Q: The target is a nucleotide kinase from a Clostridia bacterium, with this sequence: MKNIFLTGNKQVGKSTLINRVLEDFPIIIHGFRTLPHYDQEMVTGFLMESLRPSITYRNKPYIGRQLEDGRWISVPRTFEEFGTGILLDCIESKPDLILMDELGFFETHAPLFQETVLKCLSSTLPVLGVIKAVSNPFLDTIRSRDDLLILSVDPQNRESRYPQLVQILQEVLA

The starting design is a 72-residue minibinder: GAEDLTDEELEARYKEVKELYLEVLARYQQLQFDPKVTEESPEYIAVKARLAEVEKEKTALWIEKIRRKAAQ

The two are predicted to dock like this:
């Protein structure tokens, strides 16, 4: 009963909301987040960033890249190697909270990462994350869990979610 | 409210509301990816309102389950 995920159609400020909420909690947070990669003010890819700086990756940690023809490709190896390493470290180091920002379709071909996500969700450690509004077997398995709360975020409810999420985290971390 | 339910009633209601939530969420997501659907589409507006209603009840039940587990 310690897993909370935000979901929504687009980048409606879910990561911004999470970052603002977490600033109110003086706790140890590990895990990963997704950062846009810019080329001349255009988003051309997404990178995985570890919240624990000592956990590093040998390659530039792309999880998705835009090709010149506009198509997007995933980079499952980054999830399988870097993402898995981050989450296994969470299980060992036992932070106060695990951040998973974001679970989407890029990790479809990363089975060890998927297994490790499920292991974290089944642990005693609280998880806060973002789950993309996409239907696939992995994400559907997560959404169906009894120990998980999903909150939708859209432009109409975004401001009210801040105090609500603070209250929910106070209950989970207590 | 949720705090007035017995443990058995709370568990049964939570499972019921969770199933409803997942059904409504799936419809909401389908509409988000339909290119004929806009923010002004009546069914999209209705589904968002329904999702908000079910989320409110699901969240209240979920919090009560946490509080009871913490009291054990």
């Amino acid at each position: 009963m310690k897993n909370i995920f935000l979901t929504g159609n687009k980048q409606v400020g879910k990561s911004t909301l999470i970052n603002r909420v977490l600033e109110d909690f003086p706790i140890i947070i590990h895990g990963f987040r997704t950062l846009p990669h810019y080329d001349q003010e255009m988003v051309t890819g997404f990178l995985m960033e570890s919240l624990r700086p000592s956990i590093t990756y040998r390659n530039k940690p792309y999880i998705g890249r835009q090709l010149e023809d506009g198509r997007w490709i995933s980079v499952p190896r980054t999830f399988e190697e870097f993402g898995t390493g981050i989450l296994l470290d969470c299980i060992e180091s036992k932070p106060d909270l695990i951040l998973m920002d974001e679970l989407g379709f890029f990790e479809t071909h990363a089975p060890l990462f998927q297994e490790t996500v499920l292991k974290c969700l089944s642990s005693t450690l609280p998880v806060l994350g973002v789950i993309k509004a996409v239907s696939n077997p992995f994400l559907d398995t997560i959404r169906s869990r009894d120990d998980l709360l999903i909150l939708s975020v859209d432009p109409q409810n975004r401001e009210s979610r801040y105090p609500q999420l603070v209250q929910i985290l106070q209950e989970v971390l207590a | 409210g949720a705090e007035d339910l017995t443990d058995e009633e709370l568990e049964a209601r939570y499972k019921e509301v969770k199933e409803l939530y997942l059904e409504v969420l799936a419809r909401y997501q389908q509409l988000q990816f339909d290119p004929k659907v806009t923010e002004e589409s009546p069914e999209y507006i209705a589904v968002k309102a329904r999702l908000a209603e079910v989320e409110k009840e699901k969240t209240a039940l979920w919090i009560e389950k946490i509080r009871r587990k913490a009291a054990q």

Where do they meet?

A: The binder lays two helices against a target strand running from L148 to S152. Around it, the target offers a patch from R143 to D146, a loop at A133, its N-terminal M1, and helical residues including R161, E171 and V172. All structures and outcomes here are computed, with no experiment behind them.

Q: Call the best design so far the parent. How does binding shift with E to A at binder position 55?

A: It is predicted to shift downward. The glutamate hydrogen-bonds to the backbone and side chain of target S152 and forms a salt bridge with target R161. Alanine can do none of this, which probably explains why the variant has no reliable pose. The parent stays.

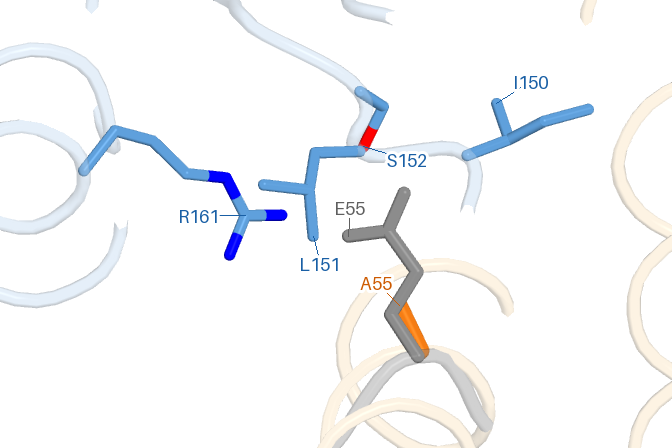
E to A at position 55, with the old side chain gray, the new one orange, and target I150, L151, S152 and R161 blue. These views use one predicted model apiece and draw its polar contacts as dashes; only those that persist from model to model count as bonds in the text.

Q: Is binding preserved with Y to R at position 21?

A: No, predicted binding is reduced. The tyrosine rests against target I150 and hydrogen-bonds to its backbone. With arginine, the binder's placement becomes uncertain. A flexible, charged chain seems a poor substitute for a ring that supplies both packing and a polar tip.

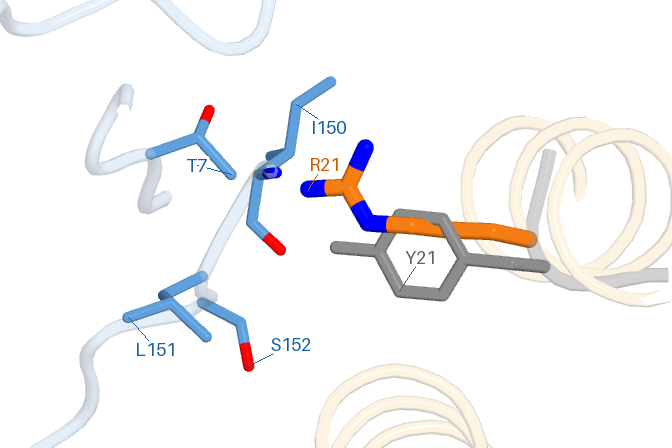
Y to R at position 21, overlaid on the parent's pose near target T7, I150, L151 and S152.

Q: True or false: E to I at position 55 weakens binding.

A: True, it is predicted to weaken, and no dependable pose emerges. Isoleucine has more bulk than alanine but cannot replace the polar bonds to target S152 and R161, so filling space appears insufficient.

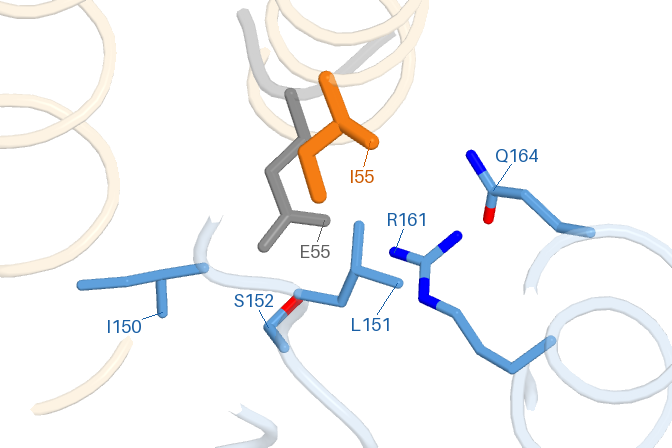
E to I at position 55, near target S152, R161 and Q164.

Q: Is Y to F at position 28 an upgrade?

A: No, more of a predicted sidegrade, so tyrosine stays. It only grazes target D154, and phenylalanine makes no lasting contact. Binder K18 gains a backbone hydrogen bond to target R145, while binder L22 and I63 lose packing against target S144 and E171, respectively. The hydroxyl seems to matter little.

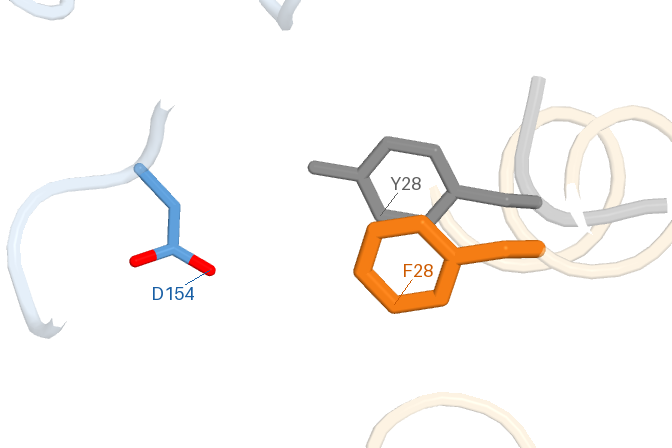
Y to F at position 28, beside target D154.

Q: Is the variant with I to H at position 63 worth synthesizing for tighter binding?

A: No, it is expected to bind worse. The isoleucine, on the second helix, leans against target E171, and with histidine the complex cannot be placed confidently. A polar ring may suit the glutamate's hydrocarbon stem less well.

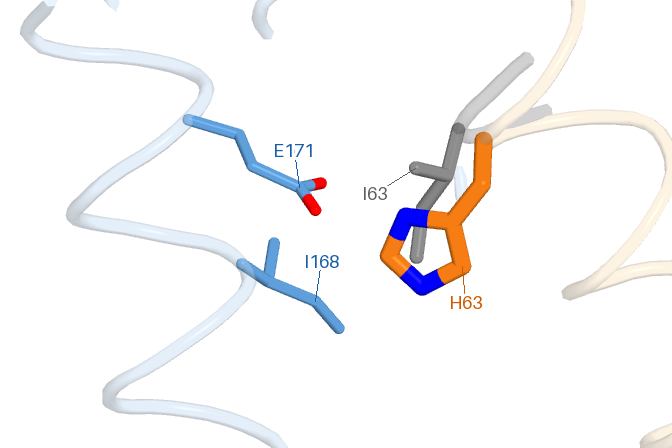
I to H at position 63, near target I168 and E171.

Q: How does binding shift, if at all, with Q to N at position 29?

A: It shifts upward in the prediction, and this variant becomes the parent. Both amides sit against target A133 from the first helix. The shorter one may fit more easily, but the contacts do not explain the gain.

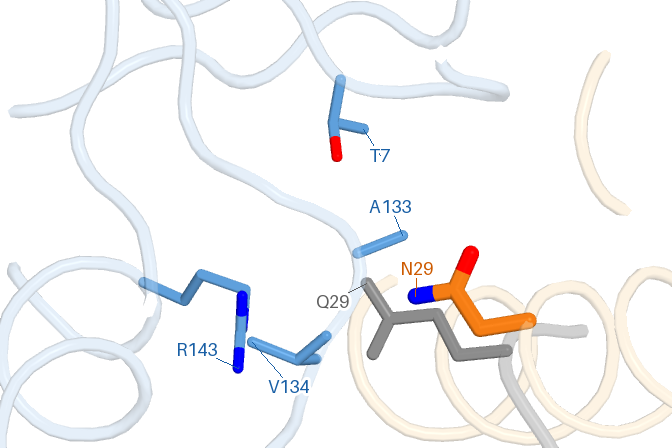
Q to N at position 29, near target T7, A133, V134 and R143.

Q: Does binding hold up with E to Q at position 39?

A: No, modelled binding drops, and the edit is set aside. This loop glutamate just brushes target Q156, while glutamine has no stable contact. Binder K48 and E55 even gain packing against target D154 and S152, respectively. Losing the charge may matter, but the contacts give no clear reason.

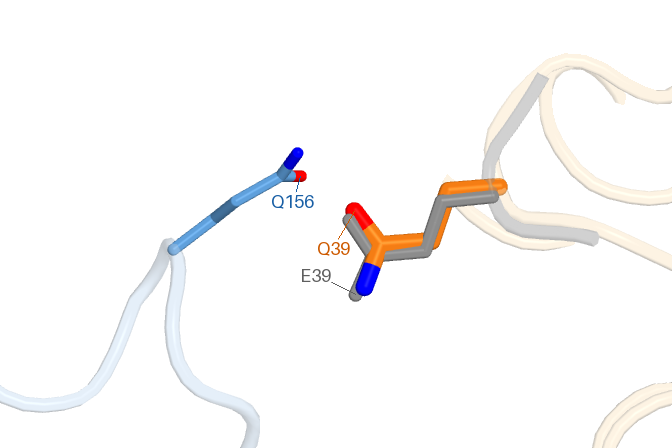
E to Q at position 39, beside target Q156.

Q: True or false: K to R at position 65 makes a weaker binder.

A: False, it is predicted to be stronger, and it becomes the parent. The lysine has no consistent target contact in the design being edited, whereas arginine hydrogen-bonds to the backbone of target D146. Its longer reach and broad guanidinium group plausibly make that bond possible.

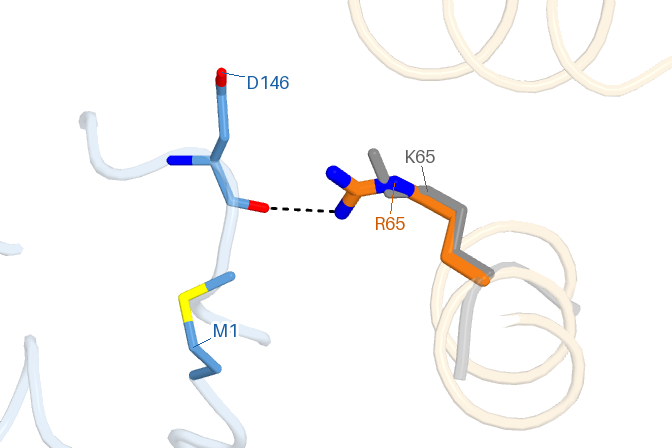
K to R at position 65, near target M1 and D146.

Q: Is E to L at position 55 an upgrade?

A: No, a large predicted downgrade, with no trustworthy pose. The parent's glutamate lies against target L151 as well as bonding to target S152 and R161. Leucine could offer packing alone. Alanine, isoleucine and leucine all fall short, which points to the carboxylate as the essential feature.

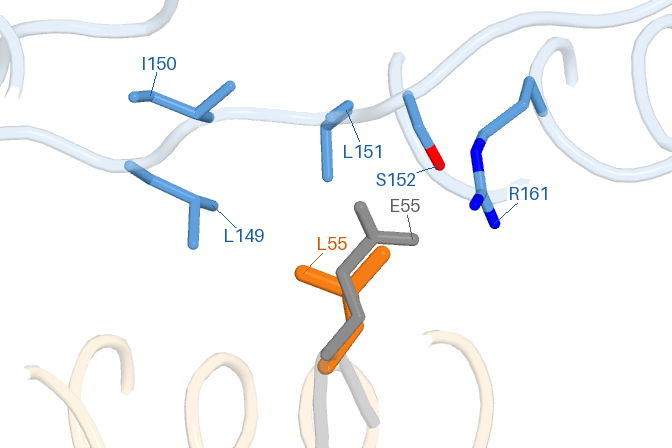
E to L at position 55, near target L151, S152 and R161.

Q: For tighter binding, is K to A at position 18 worth making?

A: Probably not; predicted binding looks unchanged, and lysine stays. Alanine gives up a hydrogen bond to the backbone of target S144 and a salt bridge with target D146. Such bonds may bring little net benefit when water competes for the same groups.

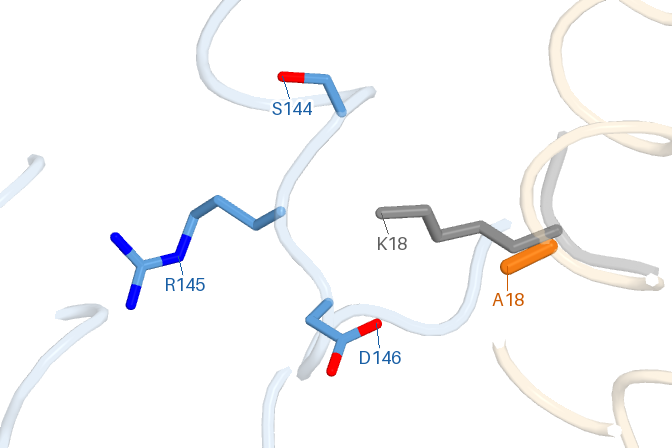
K to A at position 18, near target S144, R145 and D146.

Q: What happens to binding with I to L at position 66?

A: Computed binding improves, making this the new parent. Isoleucine touches target K2, while leucine nestles against target M1, E171 and V172. Binder R65 and K69 also gain packing against target M1. Moving the side-chain branch outward seems to suit this patch, enough to outweigh some losses: binder Y14 and K58 give up hydrogen bonds to the target backbone, and binder W62 leaves target I4.

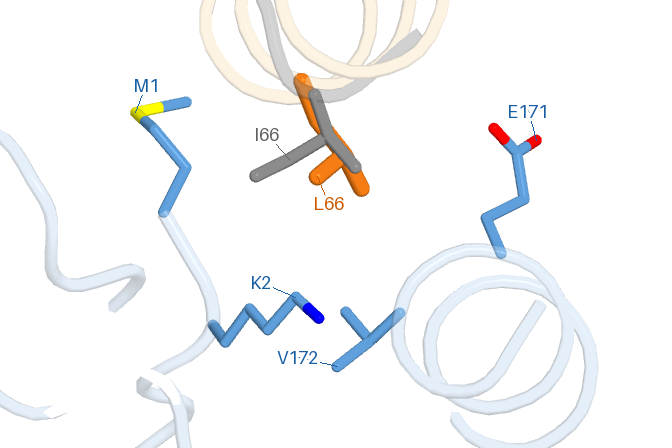
I to L at position 66, near target M1, K2, E171 and V172.

Q: Is binding preserved with R to D at position 65?

A: No, it is predicted to fall sharply. Aspartate loses both the packing against target M1 and the backbone bond to target D146. It is short, cannot donate that bond, and may be repelled by the target's aspartate. Binder Y14, K58 and W62 regain the contacts just mentioned, but others go, including a salt bridge from binder K15 to target D146.

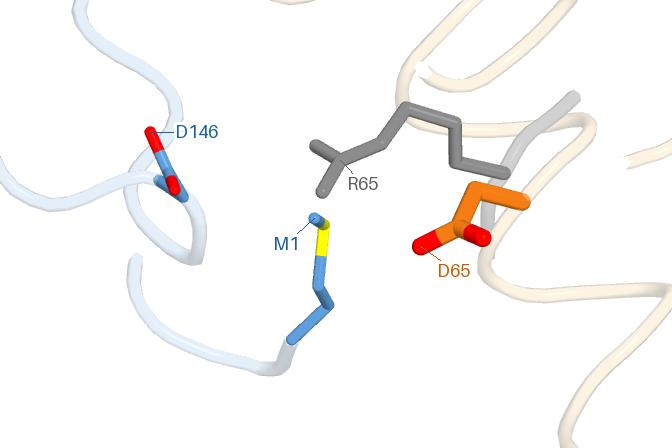
R to D at position 65, near target M1 and D146.

Q: True or false: L to Y at position 22 weakens binding.

A: True, and by a wide predicted margin. Leucine rests against target R143 and S144. Tyrosine keeps only the first and hydrogen-bonds to its backbone, while binder K58 gains a bond to the backbone of target I150. However, binder Y21 loses packing against target I150, and binder N29 and F33 lose target A133. The larger ring may push the first helix out of place.

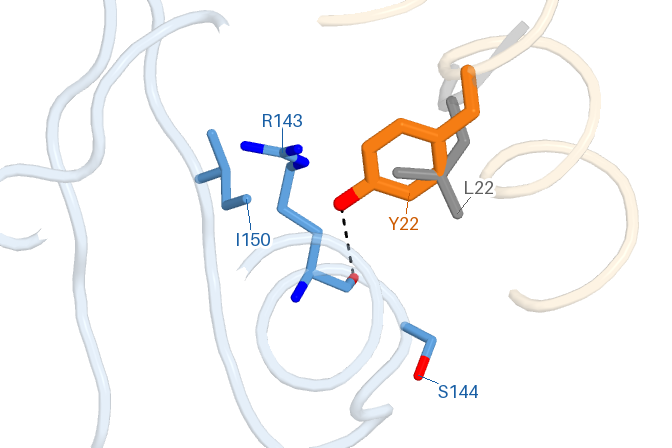
L to Y at position 22, near target R143, S144 and I150.

Q: Does Y to R at position 28 count as an upgrade?

A: No, it is modelled as a severe downgrade. Arginine trades a faint contact with target D154 for a faint one with target A133. Binder F33 moves from target A133 to V134, and binder K48 loses its salt bridge with target D154. The harm may come indirectly, from disturbed neighbors.

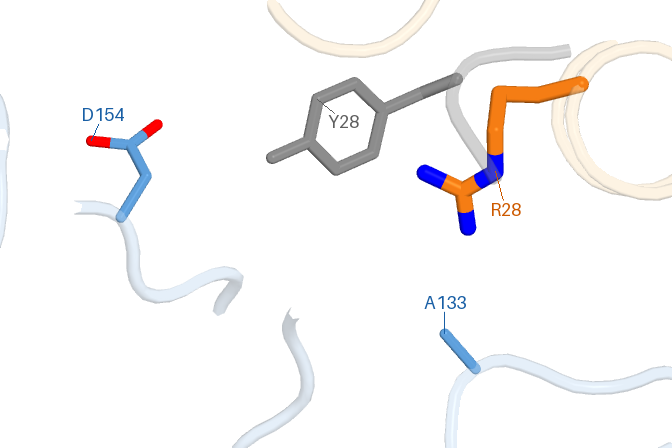
Y to R at position 28, near target A133 and D154.

Q: Would L to V at position 51 be worth synthesizing for tighter binding?

A: Probably not; computed binding is about the same, so leucine stays. Either residue only skims target S152, suggesting a peripheral position. Binder K58 gains a hydrogen bond to the backbone of target I150, without evident benefit.

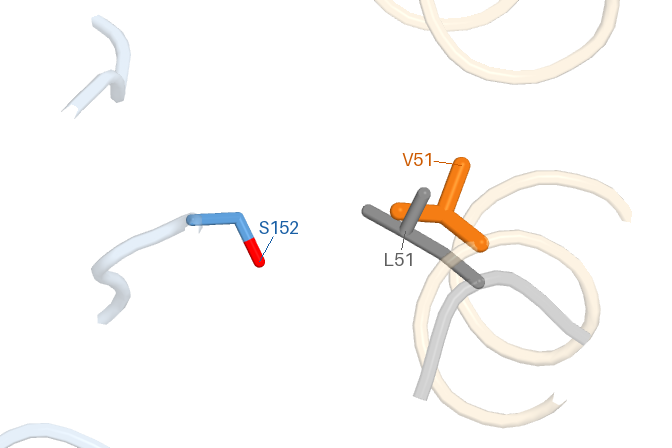
L to V at position 51, beside target S152.

Q: How does binding shift with K to Q at position 58?

A: It is predicted to rise, and this variant becomes the parent. Lysine hovers at the edge of contact with target L148 to I150, whereas glutamine settles against target L149. A neutral side chain may be easier to bury there. Binder Y14 also regains its backbone bond to target D146. Binder K18 switches from the backbone of target S144 to those of R143 and R145, and binder K15 and K18 lose their salt bridges with target D146.

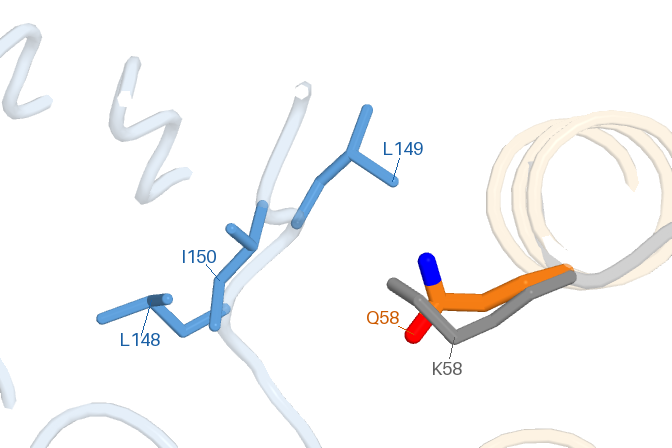
K to Q at position 58, near target L148, L149 and I150.

Q: Is binding preserved with Y to H at position 28?

A: Yes, essentially preserved in the prediction, and the parent stays. The light touch on target D154 disappears, as does binder K48's salt bridge to it. Losing that bridge is therefore unlikely to explain the arginine result alone. Phenylalanine and histidine are both tolerated, so a ring may be what counts.

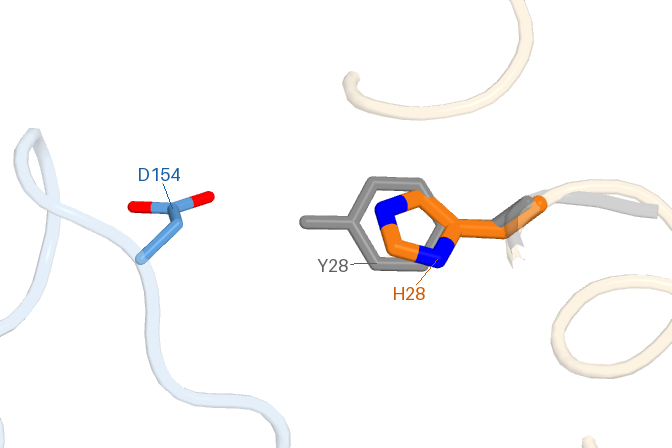
Y to H at position 28, beside target D154.

Q: True or false: T to F at position 59 gives a weaker binder.

A: True, it is predicted to be weaker, so threonine stays. Threonine sits against target L149, while phenylalanine reaches to target Q164 and I168. Binder W62 shifts from target V172 toward D147 and L148, binder E55 loses packing against target L151, and binder Y14 loses its bond to target D146, though binder K15 regains its salt bridge. The added bulk seems to unsettle the surrounding fit.

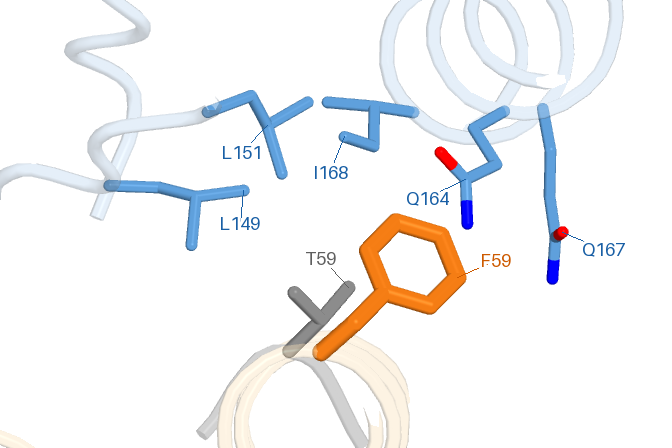
T to F at position 59, near target L149, L151, Q164 and I168.

Q: Which design is best overall?

A: The one carrying Q to N at position 29, K to Q at position 58, K to R at position 65 and I to L at position 66. It is predicted to bind far better than the start, with a confidently modelled interface: GAEDLTDEELEARYKEVKELYLEVLARYNQLQFDPKVTEESPEYIAVKARLAEVEKEQTALWIERLRRKAAQ

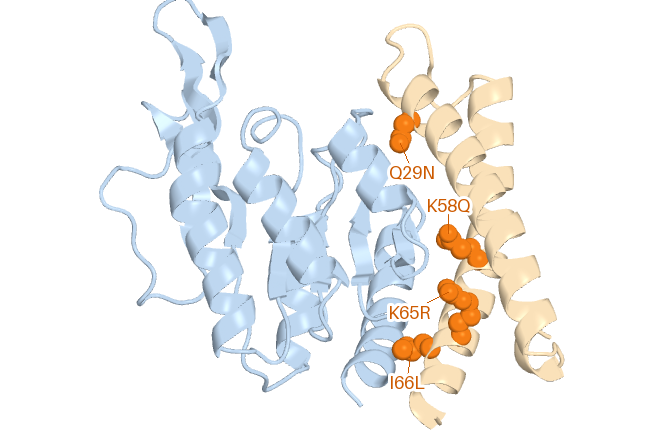
The final complex, with the target pale blue, the binder pale orange, and side chains that differ from the start as orange spheres.

Q: What does this target want from a binder?

A: Along the target strand, the predictions favor a glutamate at binder position 55 to engage target S152 and R161, and a tyrosine at 21 to pack against and bond to target I150. Beside target L149, they favor neutral, modestly sized residues such as binder Q58 and T59.

Around target M1, E171 and V172, they favor nonpolar packing from binder W62 and L66, isoleucine over histidine at 63, and an arginine at 65 reaching the backbone of target D146. On the first helix, they favor leucine at 22, a ring at 28, and binder N29 and F33 against target A133.

They disfavor nonpolar residues at binder position 55, arginine at 21 or 28, aspartate at 65, glutamine at 39, and large rings at 22 or 59, where new contacts come at the expense of existing ones.